# Side-chain preferences at the interface between a minibinder and ArdA

An aspartate stood out among the largely hydrophobic residues of the binding site on ArdA, an antirestriction protein from Lactobacillaceae. In the starting complex with a 63-residue minibinder, it formed a salt bridge, accepted a hydrogen bond and lay against aromatic rings. All structures and binding outcomes described here were computed, and none was measured.

Target sequence: METVRVFIVNLGYYNQGKTTGKWFTPPLYPDAIAEQLELKNDSEEYAIHDYEAPFEIDRFDSIDEINRKYAALERLEEYDFGADVSALIGEWFRDIEELAENAEDIVIYKGVSDMAELAQDAVESGAIFGDLPDQVIAYLDFEALGRDIEIEGNYLVTNSAIYEYAN

Starting binder sequence: ESFEEFFEEVKRAAFEIGVKFGYLKPGDKFTYEDFERLFYRYFPNAEINERFIKYFEEHEGNR

The two are predicted to dock like this:
Amino acid sequence: METVRVFIVNLGYYNQGKTTGKWFTPPLYPDAIAEQLELKNDSEEYAIHDYEAPFEIDRFDSIDEINRKYAALERLEEYDFGADVSALIGEWFRDIEELAENAEDIVIYKGVSDMAELAQDAVESGAIFGDLPDQVIAYLDFEALGRDIEIEGNYLVTNSAIYEYAN
Amino acid sequence: ESFEEFFEEVKRAAFEIGVKFGYLKPGDKFTYEDFERLFYRYFPNAEINERFIKYFEEHEGNR
Repeated sequence: METVRVFIVNLGYYNQGKTTGKWFTPPLYPDAIAEQLELKNDSEEYAIHDYEAPFEIDRFDSIDEINRKYAALERLEEYDFGADVSALIGEWFRDIEELAENAEDIVIYKGVSDMAELAQDAVESGAIFGDLPDQVIAYLDFEALGRDIEIEGNYLVTNSAIYEYAN
Repeated sequence: ESFEEFFEEVKRAAFEIGVKFGYLKPGDKFTYEDFERLFYRYFPNAEINERFIKYFEEHEGNR
């Protein structure tokens, strides 16, 4: 699972010119954060000043919202998305929670590097046009076919895989 | 395998591809213009293209 860390700053100290901030790893616990950041009273505020994650974390995200995003990432571990989680979000979804809700509708094509290779595998396996004779397949322009498949569908090509989102 | 068999196999493939991508509907007449466009798009071997066009003209007619 990819690393998730958030850098949280005591805004009271920060506004006084004091350097205070710490890295925390989800799941986040409000009482532990308050203790470590020395938030000694109810009026003291904190903010997210930096983060490492395969999804966006806003400066104003709540602790609960960050924990929900982290839980969504944990659910995605059963899917073979690898390092492509952020690309999938940016392509088709508003956030990681929406990706997690729709992950079962994403088809993953491993072992192909471009749409032409995907098209060739689909034709040779019979998935797209049934059982075509080998001599017909030998003359087929898979670059042209791959382009048309991509235009008519909803595909994302990464360095690791090709993804298809049916919705 | 005879050229006729090969031609019919390629014609079927071109028609199925044409239907898949919305160039044709199931049951449409497969015109010479449709054949030429789809064939040159997906089967760009010049020698085979010329042979297929001539064969199509002789057996399907220009309509």

The site ran from Ile128 to Glu152 of the target. Along binder helix 1, Phe6, Glu9 and Ala13 met the target between Leu132 and Tyr139, Ile17 and Lys20 lay against Phe129, and Phe21 reached the helix carrying the aspartate, Asp148. Arg41 and Tyr42 of binder helix 2 also engaged Asp148, and the following loop placed Phe43 and Pro44 beside target Tyr139, Leu140 and Asp141.

## Helix 1 and the loop after helix 2

In trial 1, once E9F was made in helix 1, the binder was predicted to hold the target more loosely. Binder Glu9 had rested against target Pro133, and the phenylalanine kept that contact while also reaching Val136. The added hydrophobic contact did not explain the decline, and the mutation was dropped.

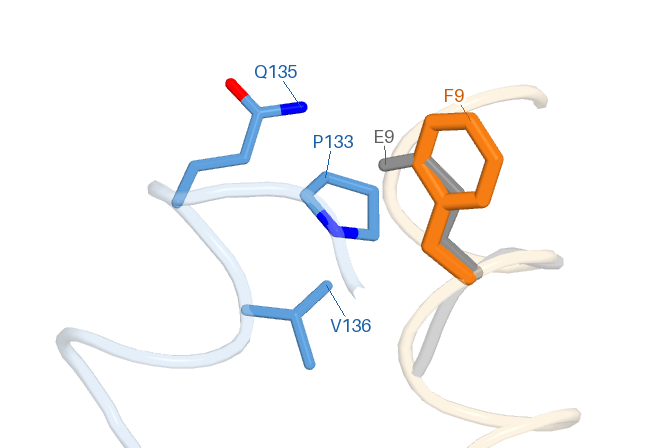
E9F beside target Pro133, Gln135 and Val136, with the old side chain in gray, the new one in orange and the target residues in blue. Dashes in these pictures mark polar contacts in a single prediction; the text goes by what most predictions agree on, which may be fewer bonds.

The F43V variant of trial 2, set against the best design so far, was a far weaker binder in the prediction. Phe43 of the binder loop had nestled among target Val136, Tyr139 and Leu140, whereas the valine variant could not be placed reliably on the target. Valine was probably too short to fill this hydrophobic patch, and Phe43 stayed.

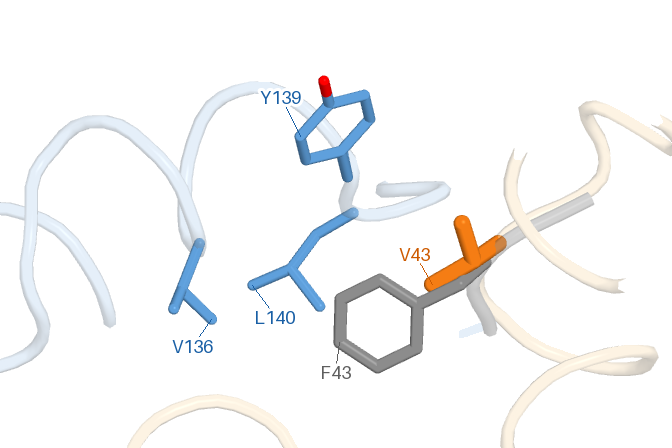
F43V with target Val136, Tyr139 and Leu140.

Carrying F21H in trial 3, the modelled complex appeared far less stable than the best design so far. The ring of binder Phe21 had covered target Leu145, Asp148, Ile149 and Glu152, but histidine yielded no dependable binding arrangement. Its smaller, more polar ring may have been a poor match for the leucine and isoleucine, despite the nearby acidic groups. The mutation was discarded.

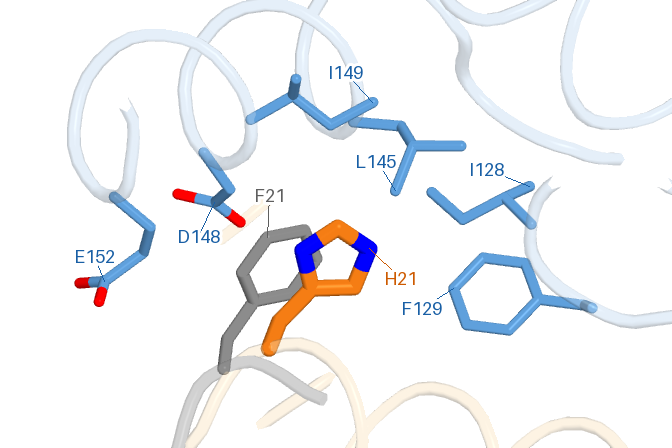
F21H laid onto the earlier design's pose, with target Ile128, Phe129, Leu145, Asp148, Ile149 and Glu152.

Following F21L in trial 4, predicted binding was greatly reduced. Leucine preserved the hydrophobic character of the side chain that had faced target Leu145 and Ile149, yet the binder's placement was again uncertain. This suggested that the surface called for the size and flat shape of a phenyl ring as well. The starting design remained the best so far.

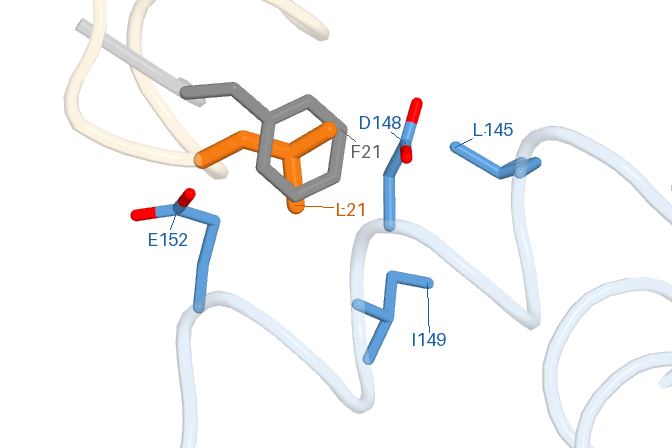
F21L with target Leu145, Asp148, Ile149 and Glu152.

## The target loop around Phe129

Introducing E16L in trial 5 raised predicted binding. Glu16 in binder helix 1 had only grazed target Phe129, whereas leucine settled against the ring, which binder Ile17 and Lys20 also contacted. Elsewhere, binder Arg12 gained a hydrogen bond to the backbone of target Asp131. Replacing a carboxylate with a nonpolar side chain probably gave Phe129 a more compatible cover. E16L was carried forward.

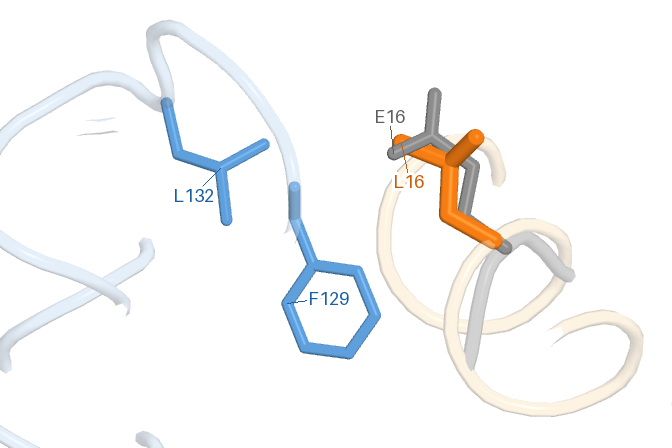
E16L with target Phe129 and Leu132.

## Helix 2 and its adjoining loop

With F43V added to the E16L design in trial 6, the binder was predicted to bind far more loosely. Of the target residues that Phe43 had touched, valine retained Tyr139 but lost Val136 and Leu140. This supported the inference that a short side chain could not span the patch, and the mutation was not kept.

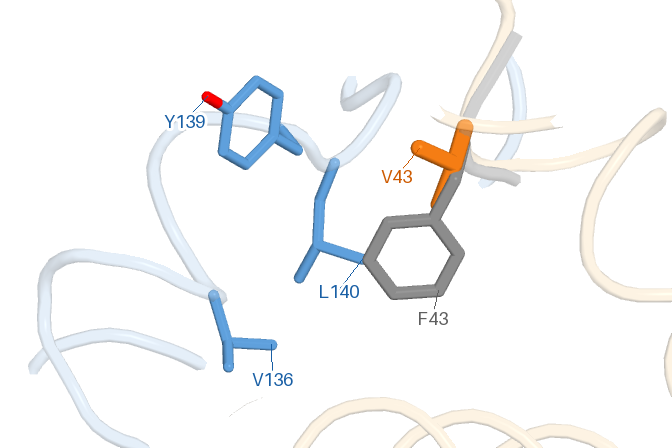
F43V shown against target Val136, Tyr139 and Leu140.

The Y40E variant of trial 7 was computed to be about equivalent to the best design so far. Neither tyrosine nor glutamate at this position in binder helix 2 made a lasting contact with the target, which probably explained why so large a chemical change mattered so little. Tyr40 was retained.

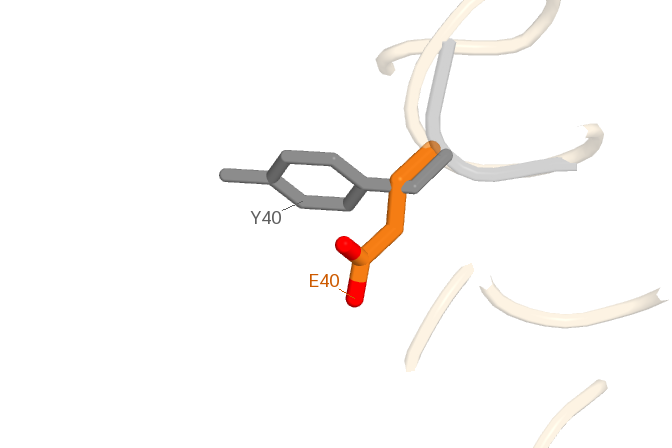
Y40E, with no target residue near enough to be drawn.

Carrying P44K in trial 8, the modelled complex appeared more stable than the best design so far. Pro44 of the binder loop had leaned on target Asp141. Lysine lay along Tyr139, Leu140 and Asp141, and its backbone formed a hydrogen bond with the backbone of Tyr139. Binder Ile17 also gained contact with target Leu145, while binder Phe43 lost contact with Val136.

Proline lacks a backbone NH and restricts the shape of a loop, so the benefit may have come more from removing proline than from adding a positive charge. The design with E16L and P44K became the best so far.

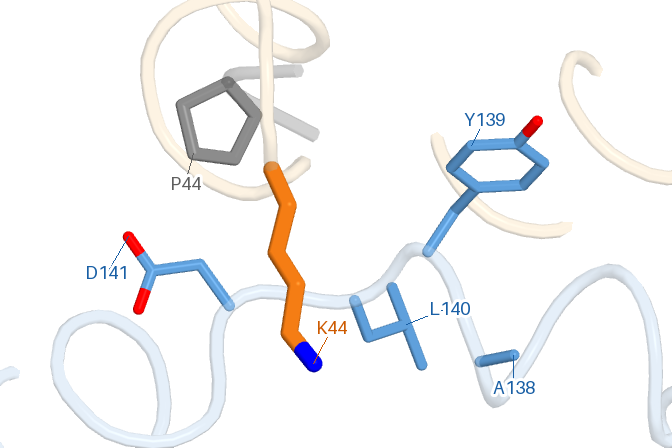
P44K with target Ala138, Tyr139, Leu140 and Asp141.

## Helix 1 opposite target Asp131 and Pro133

Following E9Q in trial 9, predicted binding was essentially unaltered. Glutamine preserved the contact with target Pro133 and added a hydrogen bond to Gln135. Meanwhile, binder Arg12 lost its bond to target Asp131, and binder Lys44 no longer touched Asp141. These changes may have offset one another, or each may have been worth little. The mutation was not carried forward.

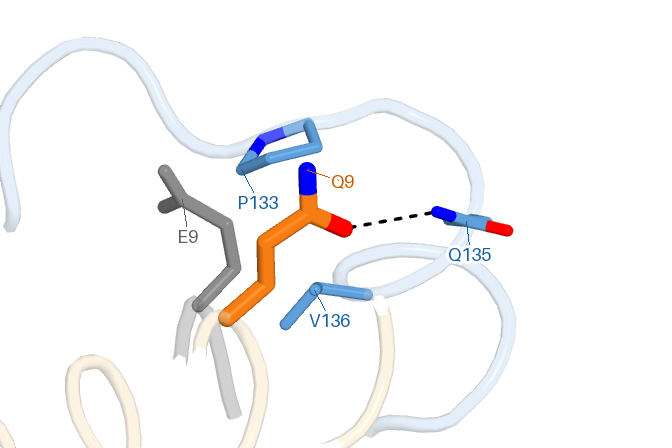
E9Q with target Pro133, Gln135 and Val136.

Introducing R12W in trial 10 left predicted binding intact. The hydrogen bond from binder Arg12 to the backbone of target Asp131 disappeared, and tryptophan found no steady partner, although binder Glu9 gained a hydrogen bond to target Gln135. The arginine's bond therefore seemed dispensable, but with no advantage from the change, Arg12 stayed.

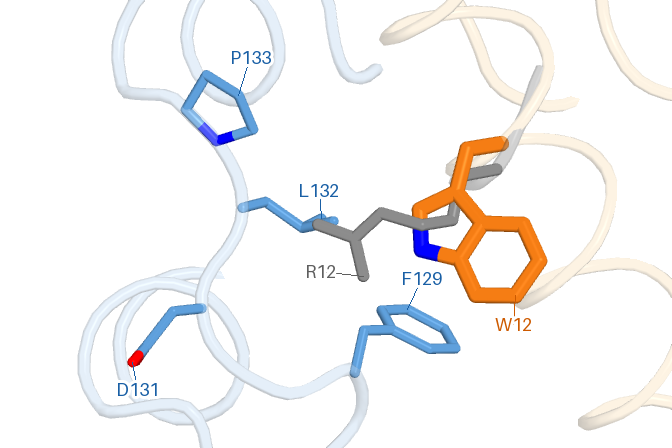
R12W with target Phe129, Asp131, Leu132 and Pro133.

## The binder loop beside target Tyr139

Once K44L was made in trial 11, the binder was expected to bind much as before. Leucine reproduced both the backbone hydrogen bond to target Tyr139 and the packing along Tyr139, Leu140 and Asp141. That charged and nonpolar side chains served equally well pointed to the backbone as the likely source of their advantage over proline. Lys44 was kept.

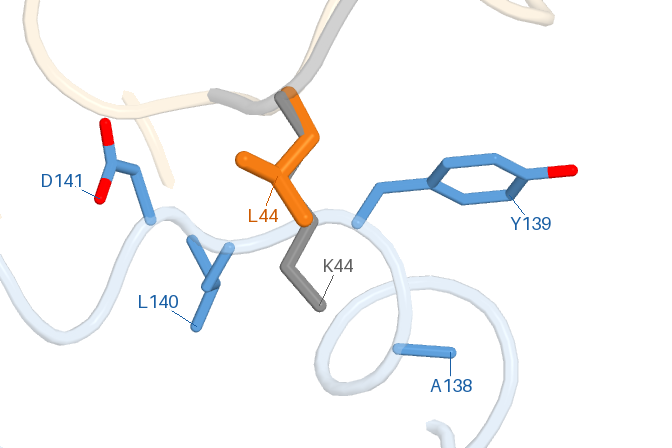
K44L with target Ala138, Tyr139, Leu140 and Asp141.

The F43I variant of trial 12, compared with the best design so far, was a weaker predicted binder. Binder Phe43 had contacted target Tyr139 and Leu140 in this background, and isoleucine reached only Tyr139. The penalty was smaller than with valine, perhaps because isoleucine is larger, although the backgrounds also differed. Neither branched side chain appeared to replace the ring, and Phe43 remained.

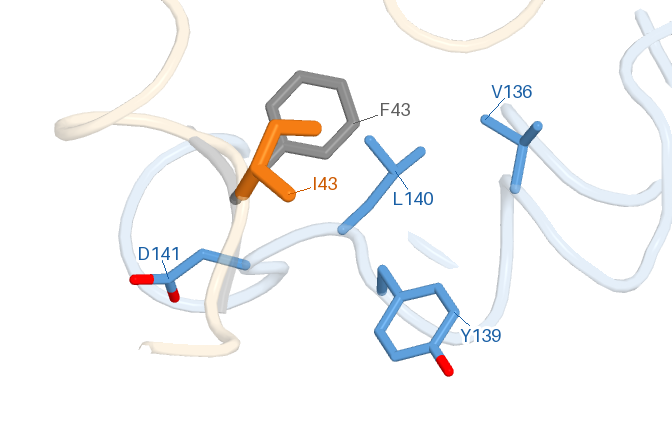
F43I with target Val136, Tyr139, Leu140 and Asp141.

## Along the binding face of helix 1

Carrying E9G in trial 13, the modelled complex appeared about as stable as the best design so far. Glycine gave up the contact with target Pro133 and merely brushed Val136, so that contact seemed to contribute little. With glutamate, glutamine and glycine all tolerated, the earlier penalty for phenylalanine may have reflected its bulk. Glu9 was left in place.

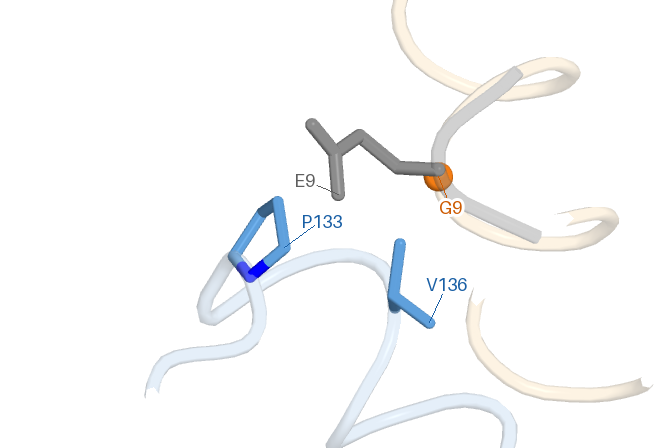
E9G with target Pro133 and Val136.

Following F6L in trial 14, computed binding was largely unchanged. Binder Phe6 had lain against target Gln135, Val136 and Tyr139, and leucine kept all but Val136. Binder Lys44 also lost its contact with target Asp141. A smaller hydrophobic side chain apparently sufficed at this end of the helix, but the mutation was not adopted.

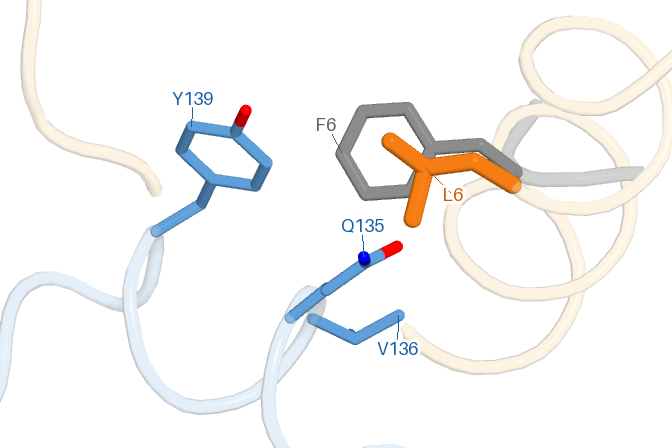
F6L with target Gln135, Val136 and Tyr139.

Introducing R12V in trial 15 left predicted binding about where it was. Valine could not make the arginine's hydrogen bond to target Asp131 and had no persistent target contact, while binder Asn45 came to rest on target Tyr139. As with tryptophan, the result suggested that position 12 carried little of the interface. Arg12 was again retained.

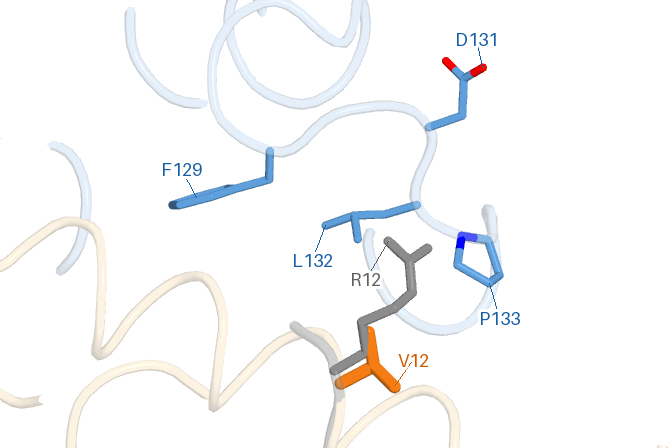
R12V with target Phe129, Asp131, Leu132 and Pro133.

The I17F variant of trial 16, set against the best design so far, was a roughly equivalent binder in the prediction. Binder Ile17 had touched target Phe129 and Leu145, and phenylalanine extended to Leu132 and Leu140 as well. Binder Phe21 gained contact with target Phe129, and binder Phe43 regained Val136. The contacts did not explain why this broader packing brought no benefit, and Ile17 stayed.

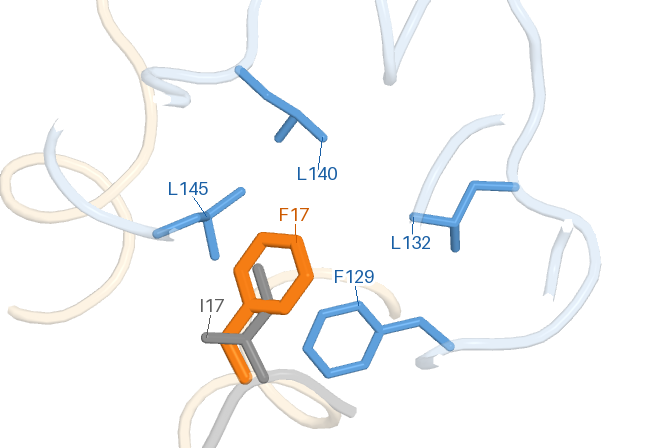
I17F with target Phe129, Leu132, Leu140 and Leu145.

Carrying F21N in trial 17, the modelled complex appeared far less stable than the best design so far. Asparagine touched only target Asp148, losing the contacts that binder Phe21 had made with Leu145, Ile149 and Glu152. A small polar amide probably left the nonpolar face of the target helix uncovered. The mutation was rejected.

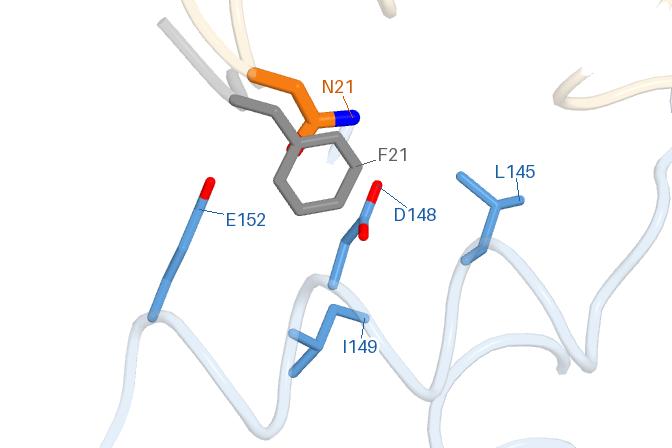
F21N with target Leu145, Asp148, Ile149 and Glu152.

## The interface as a whole

The best design overall carried E16L and P44K. It was predicted to bind far better than the starting design, and its interface was modelled with confidence.

Final binder sequence: ESFEEFFEEVKRAAFLIGVKFGYLKPGDKFTYEDFERLFYRYFKNAEINERFIKYFEEHEGNR

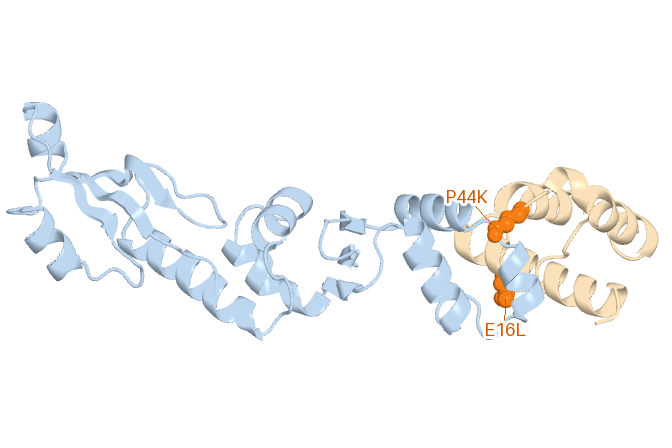
The whole final complex, with the target in pale blue, the binder in pale orange and the side chains changed by E16L and P44K as orange spheres.

The predictions favored phenylalanine at binder position 21, against target Leu145 and Ile149, and at position 43, against Tyr139 and Leu140. They also favored a nonpolar leucine at position 16 beside target Phe129, and a residue at position 44, such as lysine or leucine, whose backbone could pair with that of Tyr139. Binder Arg41 and Tyr42 engaged target Asp148 in both the starting and final models, but they were never varied, so their importance remained untested.

Binder positions 12 and 40 tolerated very different side chains, and positions 6 and 17 accepted either of the aliphatic and aromatic residues tried. The choices to avoid, according to the predictions, were histidine, leucine or asparagine at position 21, valine or isoleucine at 43, proline at 44, glutamate at 16 and phenylalanine at 9. Additional contacts alone did not reliably improve predicted binding.